Side-chain replacements in a minibinder for nicotinamide-nucleotide amidase

The target is bacterial nicotinamide-nucleotide amidase.

Target sequence: MEPISHDTPDELARALGEQLLARRWMMGTAESCTGGRIAAAMTSLSGSSAYFAGGIVSYSNEVKRRVLGVLAESLVQYGAVSRDVVEQMAQGAIEALGVDCAVATSGIAGPTGGTPDKPVGTVWIAAALKDQTHSACFHFQGDRHQIMSQATCEALRLLLSLFANLCVEDA

Starting binder sequence: SYEEVEAEVFELVREGKIKPQRFVTEHFRKRGRSIDIVSLDYIDENGNEYAAEYVFDDRGRLIREERRRLR

Predicted structure:
């Protein structure tokens, strides 16, 4: 899988906005470790209200549960930084915001909070449409700000890749 | 399974046998079908750079494996 060639949050947000406008779709975000940076990237562009509905910064498990509908069982069994939880966050944002697609992030930006199984730099990202989900677990290097910045870009890339028909060949 | 590949990668990193440059596991799900992909760009003990990709179907079977030298 080749990454999309756009490198900055602004370039990624612009490309994503073009794809959303072309399809007349609205998007939203559900952010934890990125702290609202994805929403900020999307809203930095004039006219973004035509395709960006809003974001939820679900920093606590209770907000993930109450606002995004993340299952308590998933949080207990897998933790907030997990495939199940981040996919539920993305789908929950679609439901809560009434949008066509969403991207979600949950991870460990550090410098503390890592474990042997989920070291600092572990970030789950999910992009969702109504019948399609693309999630990824990244292992970023760097300090807290570098991890958050990389996660922001990768979240935008992940959602953008669904529009570019990033090919997962039929098996 | 992709988990087995991930575990091997973590062990090799822990042992210092590879240095990852990019390590990502991707999960695609569409209309009940799924594909899992492990992508690893790494440097081996000799300083050689590789890109590896492992693709799994929805039953956890490895359906594609590629490794190529970068430098």
């Amino acid at each position: 899988m080749e990454p999309i060639s756009h490198d900055t949050p602004d370039e990624l947000a612009r490309a994503l906005g073009e794809q959303l406008l072309a399809r007349r779709w609205m998007m939203g975000t559900a952010e934890s470790c990125t702290g609202g940076r994805i929403a900020a990237a999307m809203t930095s562009l004039s006219g973004s209200s035509a395709y960006f509905a809003g974001g939820i910064v679900s920093y606590s498990n209770e907000v993930k549960r109450r606002v995004l509908g993340v299952l308590a069982e998933s949080l207990v069994q897998y933790g907030a930084v997990s495939r199940d939880v981040v996919e539920q966050m993305a789908q929950g944002a679609i439901e809560a915001l009434g949008v066509d697609c969403a991207v979600a992030t949950s991870g460990i930006a550090g410098p503390t909070g890592g474990t042997p199984d989920k070291p600092v730099g572990t970030v789950w990202i999910a992009a969702a449409l109504k019948d399609q989900t693309h999630s990824a677990c990244f292992h970023f290097q760097g300090d807290r700000h570098q991890i958050m910045s990389q996660a922001t870009c990768e979240a935008l890339r992940l959602l953008l890749s669904l529009f570019a028909n990033l090919c997962v060949e039929d098996a | 399974s992709y988990e087995e590949v991930e575990a091997e990668v973590f062990e090799l990193v822990r042992e210092g046998k590879i240095k990852p440059q990019r390590f990502v596991t991707e999960h695609f799900r569409k209309r009940g079908r799924s594909i899992d992909i492990v992508s690893l760009d790494y440097i081996d003990e000799n300083g050689n750079e590789y890109a590896a990709e492992y693709v799994f179907d929805d039953r956890g079977r490895l359906i594609r494996e590629e490794r190529r030298r970068l430098r």

Every structure and every effect on binding is computed rather than measured, reflecting how a predicted interface is judged.

1. With leucine in place of Phe23 and arginine in place of Lys30, the binder ranks about level with the starting design, which serves as the template. Leu23 still rests against target His139 but lacks the backbone hydrogen bond to it. Arg30 keeps the contact with target Gln132 and adds salt bridges to Asp131 and Glu169. Gain and loss may cancel, and neither replacement is kept.

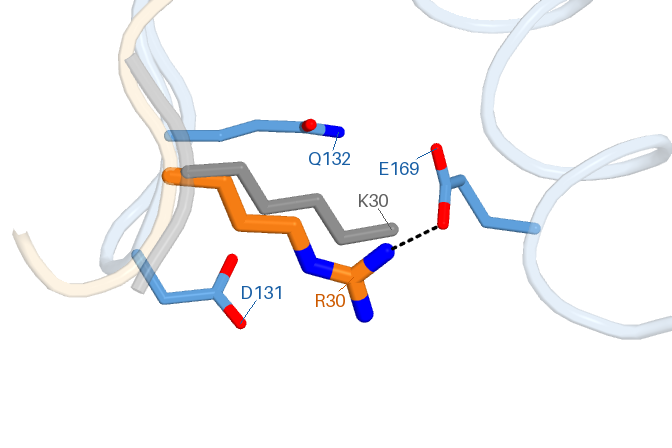
Arginine in place of binder Lys30 beside target Asp131, Gln132 and Glu169, with the old side chain gray, the new one orange and target residues blue. Dashes in these pictures mark polar contacts in a single prediction; some don't hold up in repeat predictions, and the text doesn't count them.

2. Leucine in place of Phe23, now with phenylalanine in place of Val24, gives a poorer predicted binder. In the template these positions lie against target His139 and Phe138, but the new design cannot be placed reliably. The larger ring may crowd Phe138, although Leu23 could share the blame.

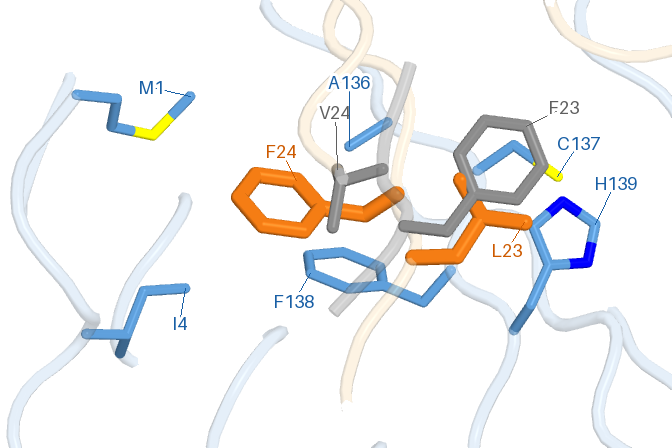
Leucine and phenylalanine in place of binder Phe23 and Val24, near target Phe138 and His139.

3. Serine in place of Glu53 and glycine in place of Arg64 leave predicted binding essentially unchanged. The hydrogen bond from Glu53 to the backbone of target Met1 disappears, and position 64 has no lasting contact before or after. That bond appears to contribute little, and the template stays.

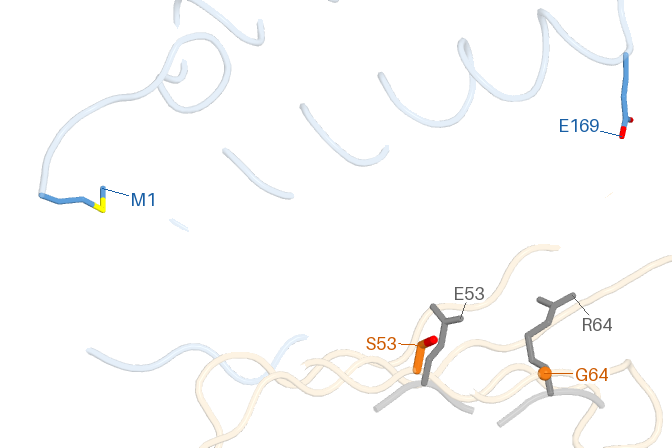
Serine and glycine in place of binder Glu53 and Arg64, with target Met1 and Glu169.

4. With lysine in place of Glu26 and tyrosine in place of Glu53, the modelled interaction gets weaker. The template's Glu26 lies against target His134 and hydrogen-bonds to it, whereas this design has no dependable binding geometry. Since position 53 tolerates serine, the charge reversal at 26 is the likelier cause.

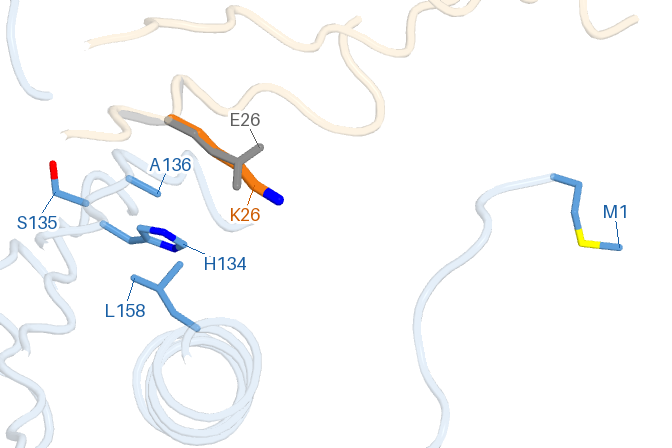
Lysine in place of binder Glu26, near target His134, Ser135 and Ala136.

5. Valine in place of Phe10, together with lysine in place of Glu26, is predicted to diminish binding. The small valine loses the ring's contact with target His139. Lys26 lies against target Ala136 and gives up His134, plausibly because its ammonium group cannot accept a hydrogen bond as a carboxylate can. Either loss could matter.

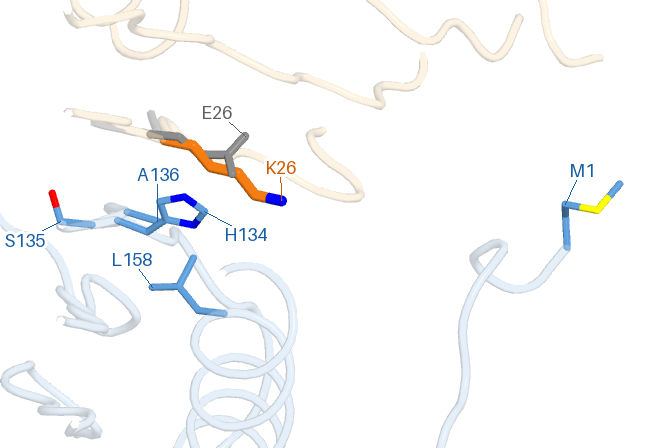
Lysine in place of binder Glu26, with target His134, Ala136 and Leu158.

6. A design with asparagine in place of Phe10 and proline in place of Glu26 ranks lower. Asn10 touches target Pro119 instead of His139, and Pro26 abandons His134, only grazing Ser135 and Ala136. Binder His27 loses target Trp124, and binder Arg29 loses its backbone bond to Thr133, suggesting that proline distorts the strand. New links from binder Glu6 and Asp36 to target His139 and Arg83 do not compensate.

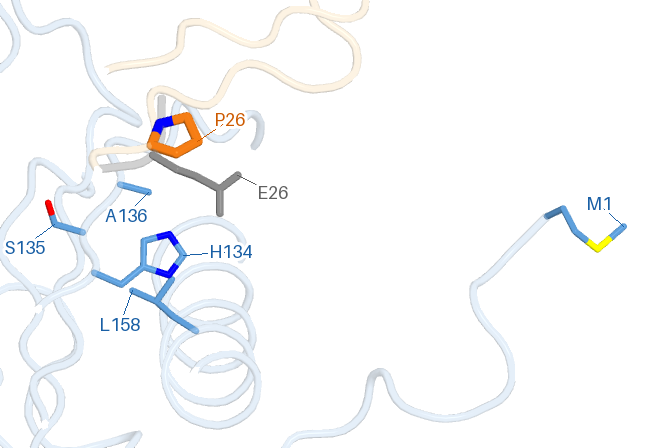
Proline in place of binder Glu26, near target His134, Ser135 and Ala136.

7. For histidine in place of Val24 and isoleucine in place of Thr25, the predicted effect is neutral. His24 meets target Phe138 as valine does, and Ile25 preserves the hydrogen bond to target Cys137, which uses only backbone atoms. Added contacts elsewhere, including binder Phe10 against target Pro119, bring no clear advantage, so the template stands.

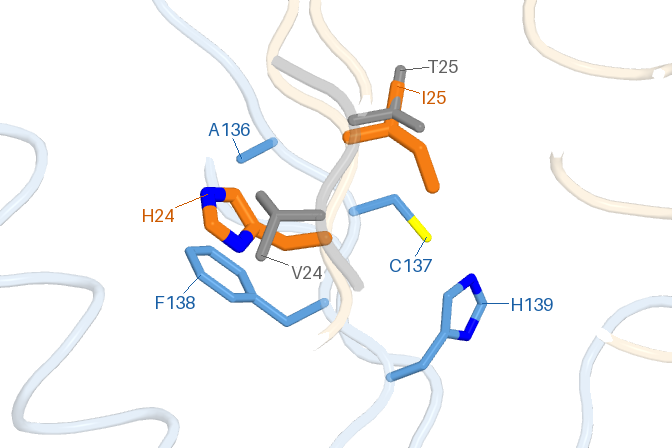
Histidine and isoleucine in place of binder Val24 and Thr25, beside target Cys137 and Phe138.

8. Leucine in place of Glu53 and lysine in place of Arg64 make little difference to the modelled interaction. Neither new residue holds a target contact, and the bond to target Met1 again seems dispensable. Neither is carried forward.

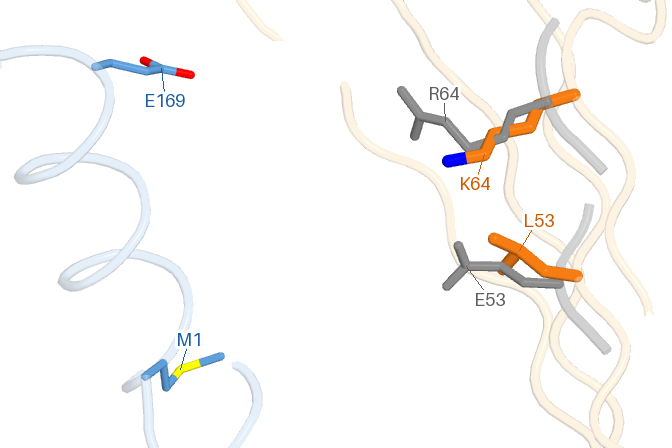
Leucine and lysine in place of binder Glu53 and Arg64, with target Met1 and Glu169.

9. Tryptophan in place of Phe23 and leucine in place of Thr25 yield a better predicted binder. Both positions keep their backbone bonds, to target His139 and Cys137 respectively, and Trp23 still lies against His139. The broader ring and the nonpolar leucine may cover this surface more fully, but the unchanged contacts single out neither. This design becomes the template.

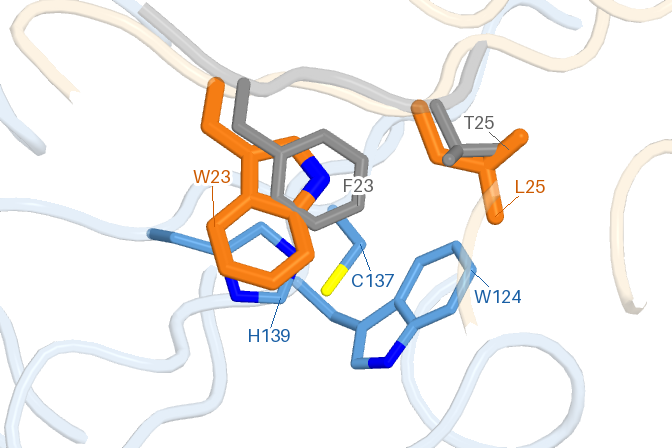
Tryptophan and leucine in place of binder Phe23 and Thr25, near target Trp124, Cys137 and His139.

10. With leucine in place of Glu6 and asparagine in place of Phe28, the modelled interaction gets much weaker, and no trustworthy arrangement of the complex emerges. In the template, Glu6 only brushes target His139, while Phe28 sits against His134. Losing nonpolar cover over His134 is the more plausible explanation, though the two replacements are not separated.

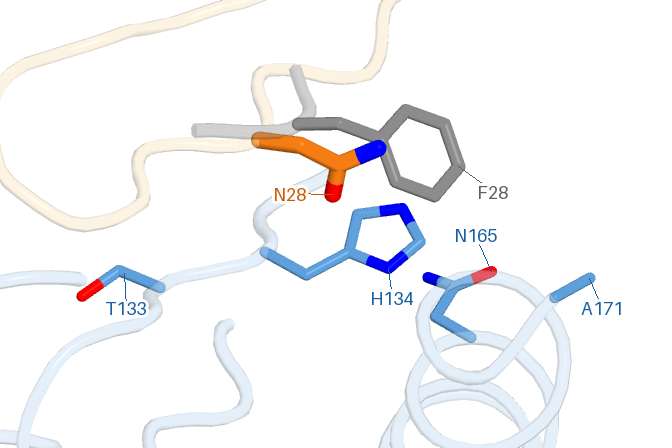
Asparagine in place of binder Phe28, near target Thr133, His134 and Asn165.

11. The predicted effect of serine in place of Pro20 and asparagine in place of Arg29 is strongly negative. Ser20 gives up only a marginal contact with target Gln141. The short, neutral Asn29 retains the backbone bond to target Thr133 but loses arginine's additional hydrogen bond there and its salt bridge to Glu87. Binder Trp23 also loses its backbone bond to target His139, and binder Phe10 and His27 lose packing, as if the whole interface loosens.

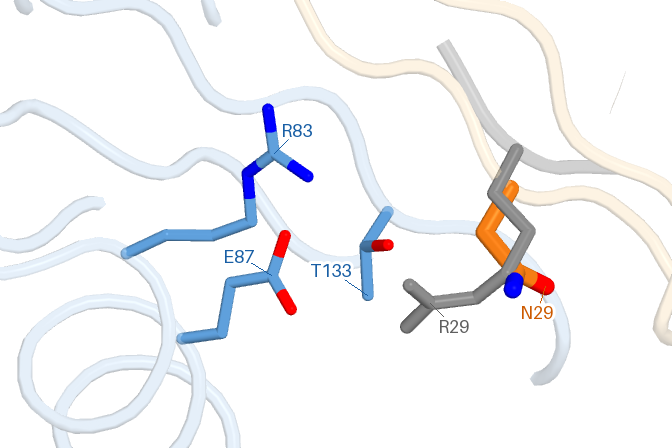
Asparagine in place of binder Arg29, with target Arg83, Glu87 and Thr133.

12. Given tryptophan in place of Glu26 and tyrosine in place of His27, the design ranks lower. Trp26 trades target His134 for Ala136, Phe138 and Leu158. Tyr27 keeps the backbone bond to target Ser135 but loses the hydrogen bond to Arg83 and the contact with Trp124. Aromatic bulk seems a poor substitute for these polar pairings, even with a new salt bridge from binder Arg22 to target Glu154.

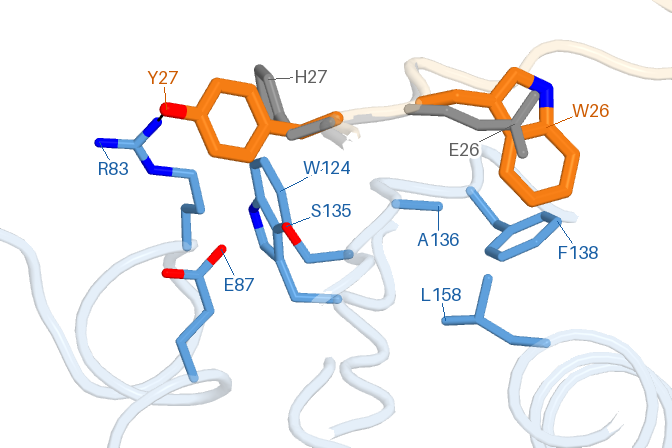
Tryptophan and tyrosine in place of binder Glu26 and His27, among target Arg83, Trp124, Ala136 and Phe138.

13. Tryptophan in place of His27 and lysine in place of Arg29 are predicted to diminish binding sharply. The backbone bonds at both positions survive. Trp27 still touches target Arg83, but no longer hydrogen-bonds to it or meets Trp124. Lys29 loses the salt bridge to target Glu87 and the extra bond to Thr133, so positive charge alone apparently cannot reproduce arginine's reach and hydrogen bonding.

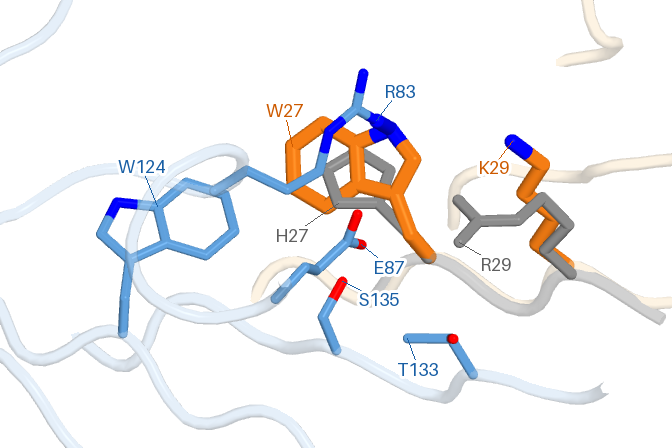
Tryptophan and lysine in place of binder His27 and Arg29, near target Arg83, Glu87, Trp124 and Thr133.

14. With serine in place of Ala52 and tryptophan in place of Tyr54, the design ranks higher. Neither position has a persistent target contact before or after, so the contacts do not explain the gain. An effect on the binder's own fold is possible. Both replacements join the template.

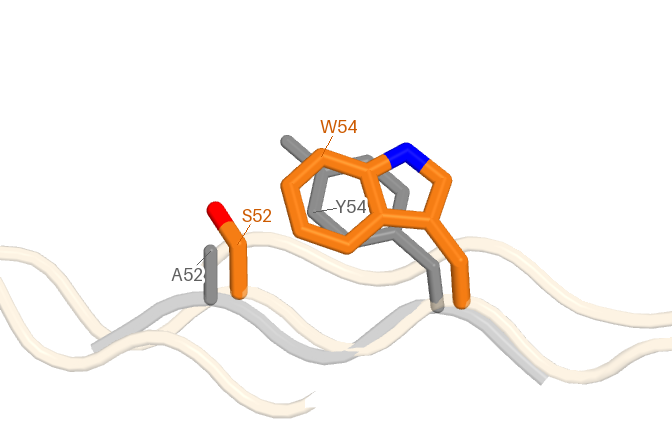
Serine and tryptophan in place of binder Ala52 and Tyr54, with no target residue near enough to show.

15. Isoleucine in place of Phe28 and methionine in place of Lys30 are predicted to boost binding. Ile28 lies against target His134 and Met30 against Gln132, as their predecessors do. Isoleucine's preference for strands and methionine's flexible, uncharged chain may improve the fit, but their contributions cannot be told apart. Both are kept.

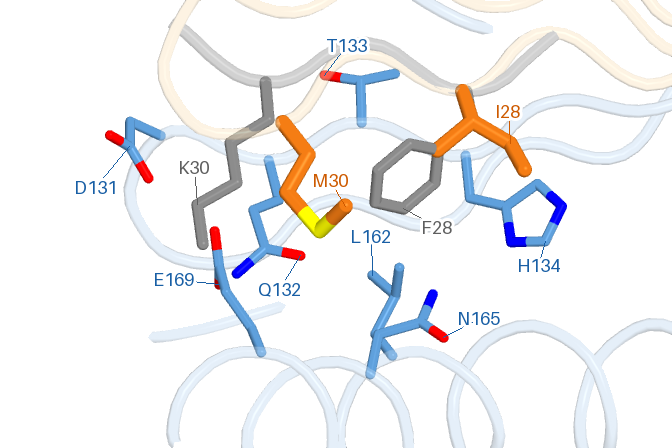
Isoleucine and methionine in place of binder Phe28 and Lys30, near target Gln132 and His134.

Design 15 is the best overall and a far better predicted binder than the start, carrying Trp23, Leu25, Ile28, Met30, Ser52 and Trp54.

Final sequence: SYEEVEAEVFELVREGKIKPQRWVLEHIRMRGRSIDIVSLDYIDENGNEYASEWVFDDRGRLIREERRRLR

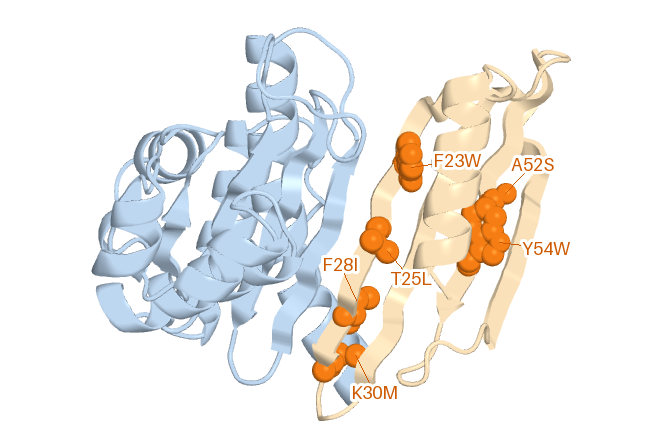
The final complex, with the target pale blue, the binder pale orange and side chains that differ from the start as orange spheres.

The predictions favor a binder strand that pairs with a target strand, joining the backbone at binder positions 23, 25, 27 and 29 to target His139, Cys137, Ser135 and Thr133. Nonpolar side chains suit much of this seam: tryptophan at 23 together with leucine at 25, valine at 24 against target Phe138, and isoleucine at 28 with methionine at 30 against His134 and Gln132. At the ends of the final interface, binder Phe10 covers target Pro119 and His139, and binder Arg31 forms a salt bridge with Glu169.

The favored polar residues on the binder are Glu26, bonded to target His134; His27, bonded to Arg83 and resting on Trp124; and Arg29, although its bridge to target Glu87 is absent from the final model. Every design that alters one of these ranks lower, always with a second replacement present. With that caveat, the predictions argue against lysine, proline or tryptophan at 26, larger rings at 27, shorter side chains at 29, phenylalanine at 24 and asparagine at 28.